Q: The target is TFB5, a subunit of general transcription and DNA repair factor IIH, from Didymosphaeriaceae: MVKAVPGVLVKCDPSIKALILNLDKEFGNQYVIEDLGDEEHLLVKNDRIQELKRRVQEEISKRIETKLDEDE

The starting antibody Fv is: VH: QVQLVQSGAEVKKPGSSVKVSCKASGGSSSRLLISWVRQAPGQGLEWMGGIIIYSGRTNYAQKFQGRVTITADESSAYMELSSLRSEDTAVYYCATFIEFFFGDPEEYWGQGTLVTVSS VL: DIQMTQSPSTLSASVGDRVTITCRASQNINDNLAWYQQKPGKAPNLLIYKASSLFTGVPSRFSGSGSGTEFTLTISSLQPDDLATYYCQQYYDLITFGQGTKVEVK

Predicted structure:
Amino acid sequence: MVKAVPGVLVKCDPSIKALILNLDKEFGNQYVIEDLGDEEHLLVKNDRIQELKRRVQEEISKRIETKLDEDE
Amino acid sequence: QVQLVQSGAEVKKPGSSVKVSCKASGGSSSRLLISWVRQAPGQGLEWMGGIIIYSGRTNYAQKFQGRVTITADESSAYMELSSLRSEDTAVYYCATFIEFFFGDPEEYWGQGTLVTVSS
Amino acid sequence: DIQMTQSPSTLSASVGDRVTITCRASQNINDNLAWYQQKPGKAPNLLIYKASSLFTGVPSRFSGSGSGTEFTLTISSLQPDDLATYYCQQYYDLITFGQGTKVEVK
């Protein structure tokens, strides 16, 4: 992987980027190196990206479960 | 899809400098991280340094610290190597890697720029 | 900088052979290791990243293994199209390439 800094460029949907930024704050800024000023790009610590993907999927699942409970 | 297009081949004299450009086009082009990698004839790959186009933040390999300067504008990166010697004769590449959060990663290389340093 | 040492420097093999290339890092790099293939006159092509993840479009006969300081690229059944020079590359701290391994036909 050719990269310029100790991080990797990540492209994602705006809603996923917002969720990532919130999770990063919650977990002590351990994931995001730099917000690249748009809705779709972040610089993420390379060794943290797999853990970040896992936490994002967990949060999405949690929100789906909460919505189903409310509709009941 | 990203495309990286580099400036043309150059012939330089020892002691001079060279500046190679790398223009990015396509989606994400102003947010790319651009690396510079060179390869002397018959030799291996050497990473020289890199830049985040958006912020201009750089890192350099120890070997090139003090001789290489990498800069960027809106969608292009530039690599300048000073105090050229014959052993700096090489093909110089720019390259970038993109991780998609929910998808397969992508990697792109420029076509390479031959720099020949001869007396 | 982290030193990357490949072995062997040159490897002669026949079509159909299992080929193994080894890469050693001077310090722990976790799984931050990539493998590249390069043919003369062309830019390198990414084969493997994260030590064992196959890059899109790369044939399944290529595989990577290892972590920490010792890493291996394996070609399960060498094809004529696989005759090239192979480089390992760490991306744990900055970037460093190995010296390369040239794979030739016996």

Where do they meet?

A: The target's N-terminal residues, M1 to K3, lie between the two antibody chains. Heavy CDR-H3 runs along the strand from L9 to K11 and reaches helix residues I16, I20 and V56, while CDR-H1 and CDR-H2 cover the region around E34, L36 and H41.

Antibody residues are labelled heavy or light and numbered sequentially along each chain; unlabelled residues are the target's. All structures and effects here are computed predictions, not measurements.

Q: In what direction, if any, would heavy F100->R move predicted binding?

A: Downward. In CDR-H3, the phenylalanine rests against K11. Arginine replaces that packing with a positive charge beside another, a possible cost, and heavy S35 loses its hydrogen bond to the K3 backbone. The starting design remains the baseline.

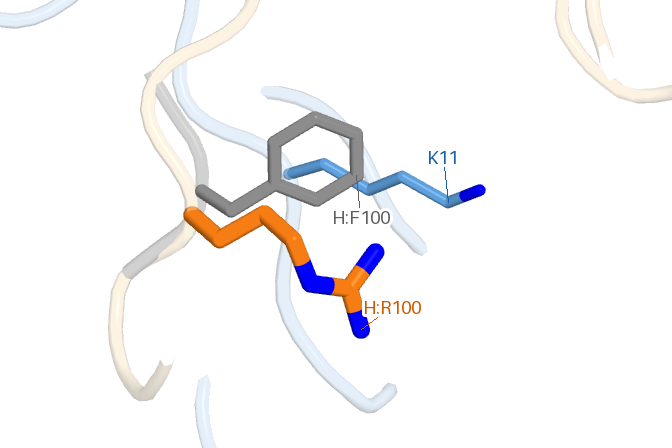
Heavy F100->R near K11, with the old side chain gray, the new one orange and target residues blue. These views use one predicted model apiece and draw its polar contacts as dashes; some don't hold up in repeat predictions, and the text doesn't count them.

Q: Give a verdict on heavy S28->G: tighter, looser, or same binding?

A: About the same, as modelled. This CDR-H1 serine packs against H41 and hydrogen bonds to it, whereas glycine only grazes it. That bond appears dispensable, but the edit is not kept.

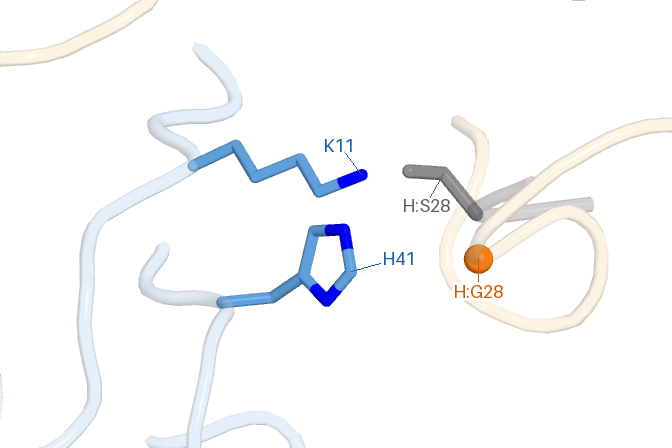
Heavy S28->G, with K11 and H41.

Q: Rate heavy T96->K as positive, negative, or null for affinity.

A: Strongly negative, the prediction says. The CDR-H3 threonine only brushes V2, yet the mutant has no reliable bound arrangement. A long, charged side chain may fit poorly at the loop's base, though no new contacts can be read to confirm it.

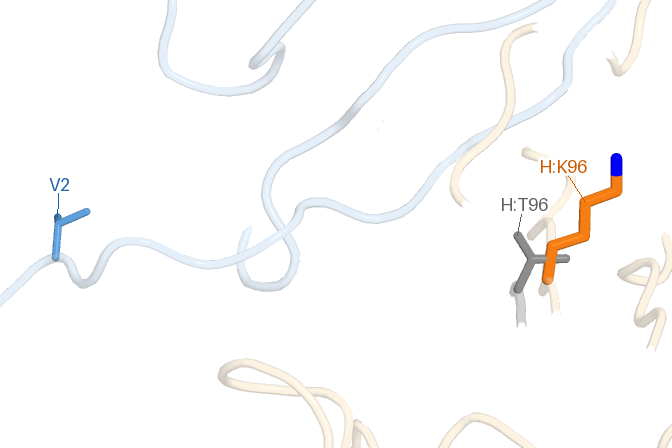
Heavy T96->K, with V2.

Q: Answer with up, down, or flat: how does heavy G50->D affect predicted binding?

A: Down. The CDR-H2 glycine lies just within reach of A4, and aspartate finds no stable partner. The antibody shifts, losing contacts from heavy L33 to A4 and heavy S35 to K3. That rearrangement may be the cost.

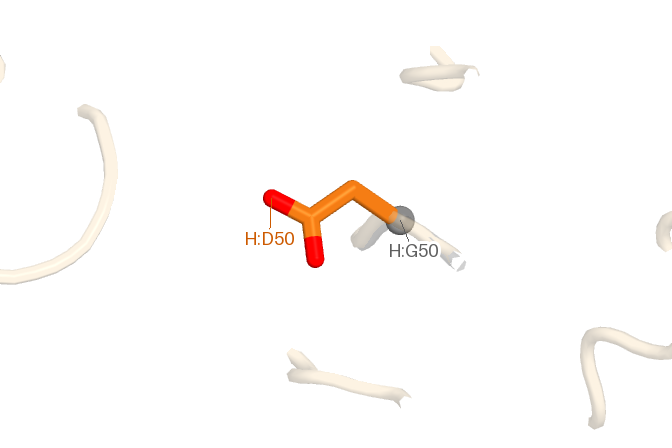
Heavy G50->D, with the old binder laid onto the new pose and no target residue close enough to draw.

Q: Which way would heavy S55->T, heavy F101->R and light I95->V together move predicted binding?

A: Sharply downward, with no dependable pose. In the baseline, heavy S55 hydrogen bonds to E34, light I95 touches V2 and K3, and heavy F101 sits among V10, I16, I20, L52, K53 and V56. Putting a charge into that largely hydrophobic pocket is the likeliest problem, but this mutant cannot separate the edits.

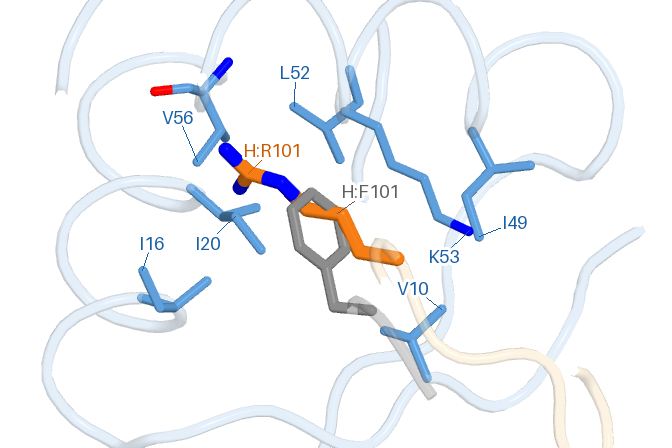
Heavy F101->R laid onto the earlier pose, with pocket residues including V10, I16, I20 and V56.

Q: Is heavy R57->Y predicted to bind tighter, looser, or the same?

A: Looser. The CDR-H2 arginine forms a salt bridge with E34. Tyrosine still packs and hydrogen bonds there, but the pose moves and heavy R31 lets go of L36. The charge pair probably helps hold this edge in place.

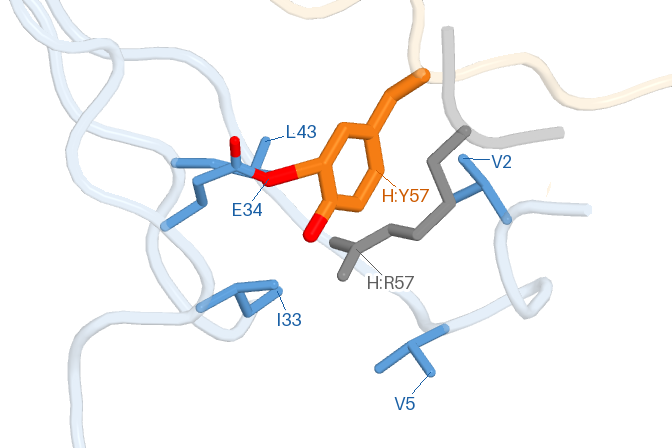
Heavy R57->Y, with E34 and neighbours including I33 and L43.

Q: Is heavy F101->I positive, negative, or null for predicted affinity?

A: Strongly positive. Isoleucine keeps V10, I16, I20 and V56 and adds C12, while giving up L52, K53 and the backbone pairing with K11. Alongside it, heavy E99 reaches V8 and the heavy F100 backbone bonds to K53. A smaller, branched hydrophobe may let the loop settle better. This mutant becomes the baseline.

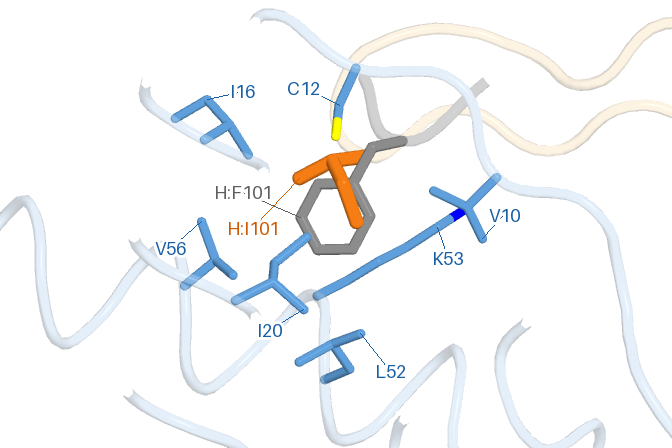
Heavy F101->I, with pocket residues including V10, C12, I16, I20 and V56.

Q: Up, down, or flat for heavy L32->Y?

A: Down, as computed. Tyrosine packs against L9, which the CDR-H1 leucine hardly reaches, but heavy S28 loses H41. Since removing that serine costs little, these contacts do not fully explain the drop.

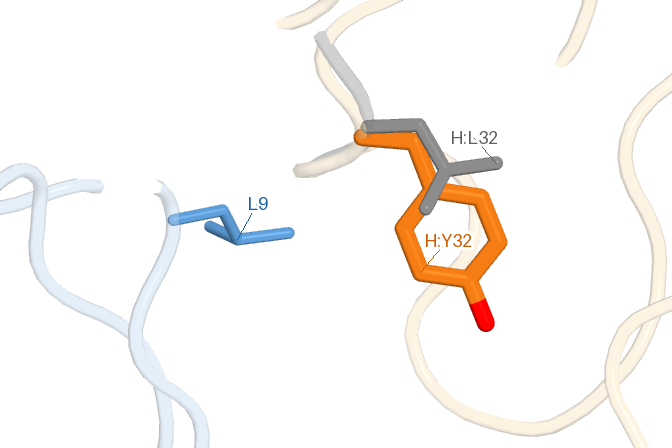
Heavy L32->Y, with L9.

Q: In what direction, if any, would heavy F97->W move binding?

A: None; predicted binding stays about level. The CDR-H3 phenylalanine lies against M1 and V8. Tryptophan only skims V8 and L9, while heavy L33 picks up V8, perhaps compensating. The baseline stays.

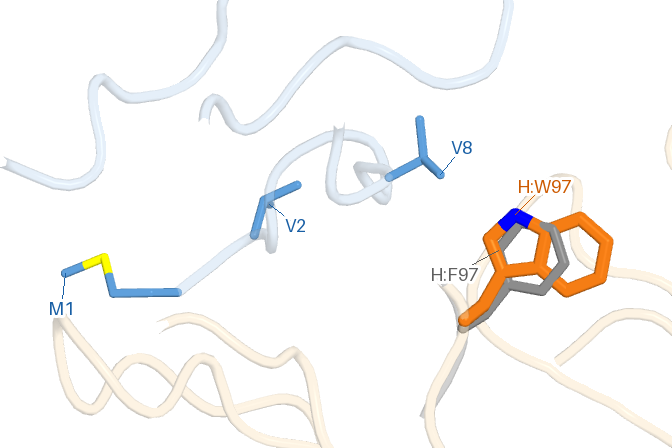
Heavy F97->W, with M1, V2 and V8.

Q: On the present baseline, what is the verdict on heavy G50->D: tighter, looser, or same?

A: About the same, by prediction. Aspartate again trades a faint touch on A4 for no lasting contact. Heavy L33 loses L9 and L43, while heavy I52 gains L43. The earlier penalty seems to depend on the surrounding design. The edit is not kept.

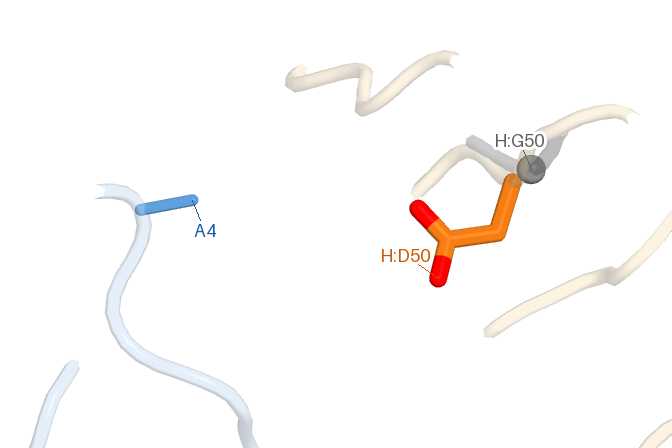
Heavy G50->D, with A4.

Q: How does heavy I52->H rate for affinity?

A: Negative, most likely, going by the prediction. This CDR-H2 position moves from packing on V5 to packing on L36. The more polar histidine may suit these hydrophobic neighbours less well, and a new salt bridge from light D93 to K3 does not make up the difference.

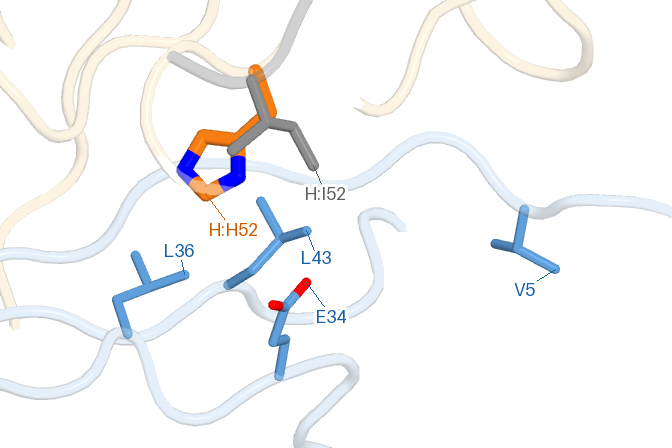
Heavy I52->H, with V5, E34, L36 and L43.

Q: Does light I95->V send predicted binding up, down, or leave it flat?

A: Up. The shorter CDR-L3 side chain keeps K3 and releases V2. In the framework, light Y36 now packs against V2 and heavy W47 hydrogen bonds to the K3 backbone. Less bulk may let the target's N-terminus seat better between the chains. This is the new baseline.

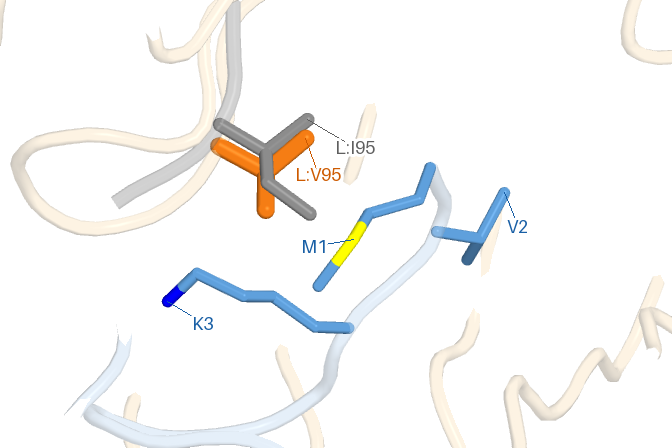
Light I95->V, with M1, V2 and K3.

Q: Where would heavy F97->T move predicted binding?

A: Downward. Threonine keeps M1 and bonds to the V2 backbone but leaves V8. Heavy I98 also loses L9, and heavy E99 loses I49. Given that tryptophan is tolerated, a large ring may help support the loop against the target.

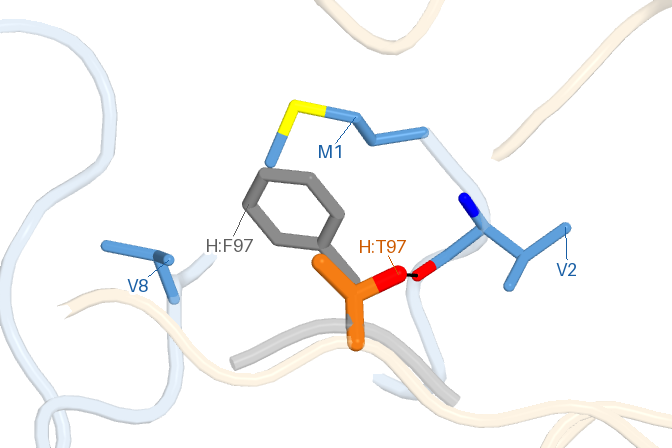
Heavy F97->T, with M1, V2 and V8.

Q: Give a verdict on heavy I52->L, heavy F97->Y and heavy F100->R together.

A: Predicted binding is about the same. Leucine swaps V5 for L36, and tyrosine preserves the ring's contacts with M1 and V8. Arginine puts its charge near K11 while retaining the backbone bond to K53. Individual gains and losses could be cancelling, and none of these edits is carried forward from this mutant.

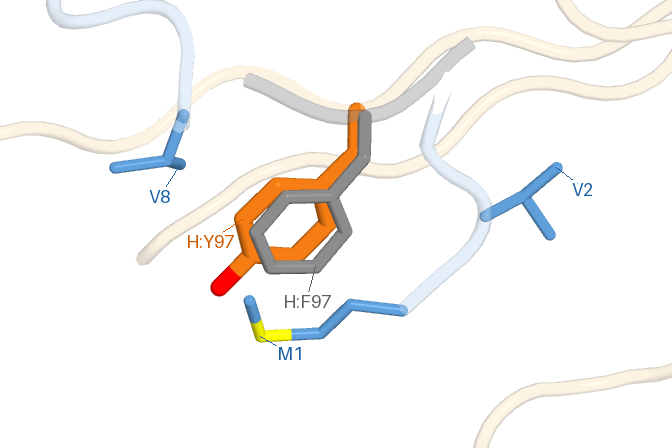
Heavy F97->Y, with M1, V2 and V8.

Q: Rate light V95->S as positive, negative, or null.

A: Null, most likely, in the prediction. Serine gives up valine's packing on K3, and light Y91 loses its backbone bond to that residue. This fits the idea that leaving room matters more here than direct contact. Valine stays.

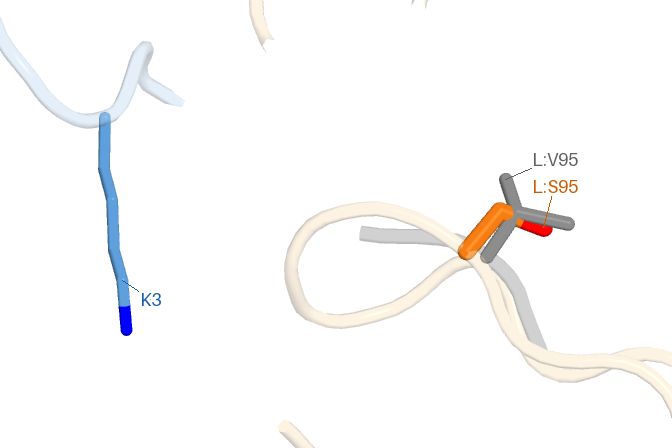
Light V95->S, with K3.

Q: Up, down, or flat for heavy F100->R, light N32->D and light L94->D together?

A: Up, as modelled. The arginine again sits by K11, now without the backbone bond to K53. In CDR-L1, light D32 loses asparagine's hydrogen bonds to N46 and D47. In CDR-L3, light D94 only grazes K3, as leucine does.

Elsewhere, heavy S35 gains A4 and heavy F102 gains I60. The edited residues' own contacts do not explain the improvement, and no single edit can take credit, especially as the arginine alone is unfavorable in the starting design. All three enter the baseline.

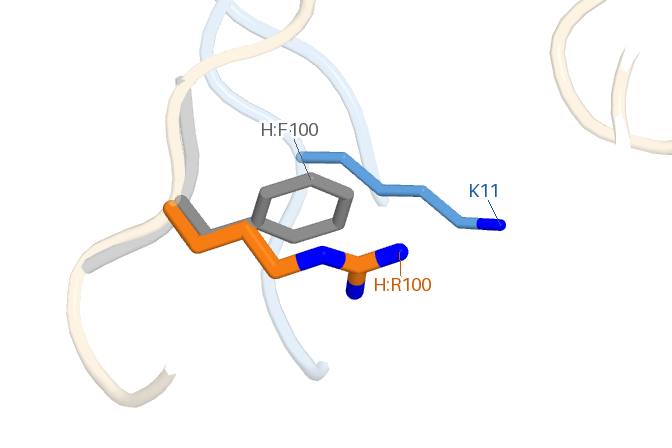
Heavy F100->R, with K11.

Q: In what direction, if any, would heavy L32->V, heavy Y54->A and heavy I101->L move predicted binding?

A: Steeply downward. Valine gains L9 and H41, but alanine removes the CDR-H2 tyrosine's packing on L36 and G37. Leucine picks up K53 while losing I16 and isoleucine's backbone bond to Q57. Heavy R31 also loses its bond to the L36 backbone. Either the L36 patch or the pocket could account for the loss, and the edits are not separated. The baseline holds.

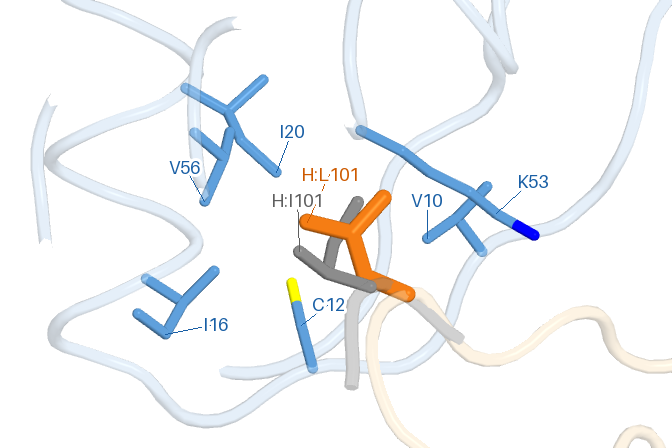
Heavy I101->L, with V10, C12, I16, I20, K53 and V56.

Q: Which design is best overall?

A: The one carrying heavy F100->R, heavy F101->I, light N32->D, light L94->D and light I95->V. It has a confidently modelled interface and is predicted to bind far better than the start: VH: QVQLVQSGAEVKKPGSSVKVSCKASGGSSSRLLISWVRQAPGQGLEWMGGIIIYSGRTNYAQKFQGRVTITADESSAYMELSSLRSEDTAVYYCATFIERIFGDPEEYWGQGTLVTVSS VL: DIQMTQSPSTLSASVGDRVTITCRASQNINDDLAWYQQKPGKAPNLLIYKASSLFTGVPSRFSGSGSGTEFTLTISSLQPDDLATYYCQQYYDDVTFGQGTKVEVK

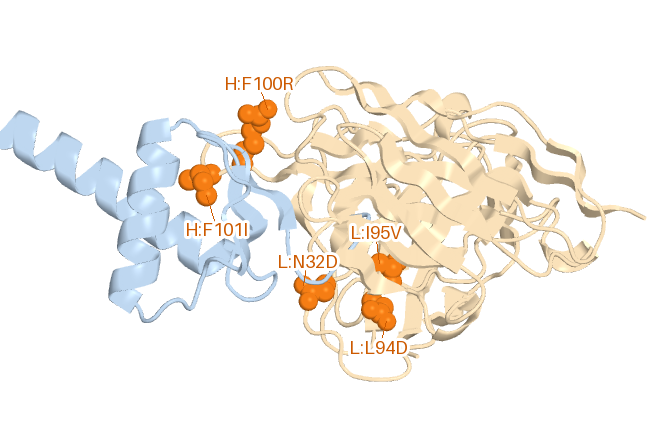
The final complex, with the target pale blue, the binder pale orange and the changed side chains as orange spheres.

Q: What does this target want from a binder?

A: The predictions favor a compact, branched hydrophobe at heavy 101, with isoleucine the best seen in the pocket of V10, I16, I20 and V56. Beside it, the best design retains heavy E99, which pairs with the L9 and K11 backbone and forms a salt bridge with K53, though that position is never varied.

Around the target's N-terminus, they favor an aromatic ring at heavy 97 and a small residue at light 95. At the other edge, they favor heavy R57 opposite E34, an aliphatic residue at heavy 52 and, less certainly, heavy Y54 over L36.

They disfavor lysine at heavy 96, tyrosine at heavy 32 and probably a charge in the hydrophobic pocket. Aspartate at heavy 50 brings no predicted gain, and arginine at heavy 100 is supported only together with the two light-chain aspartates.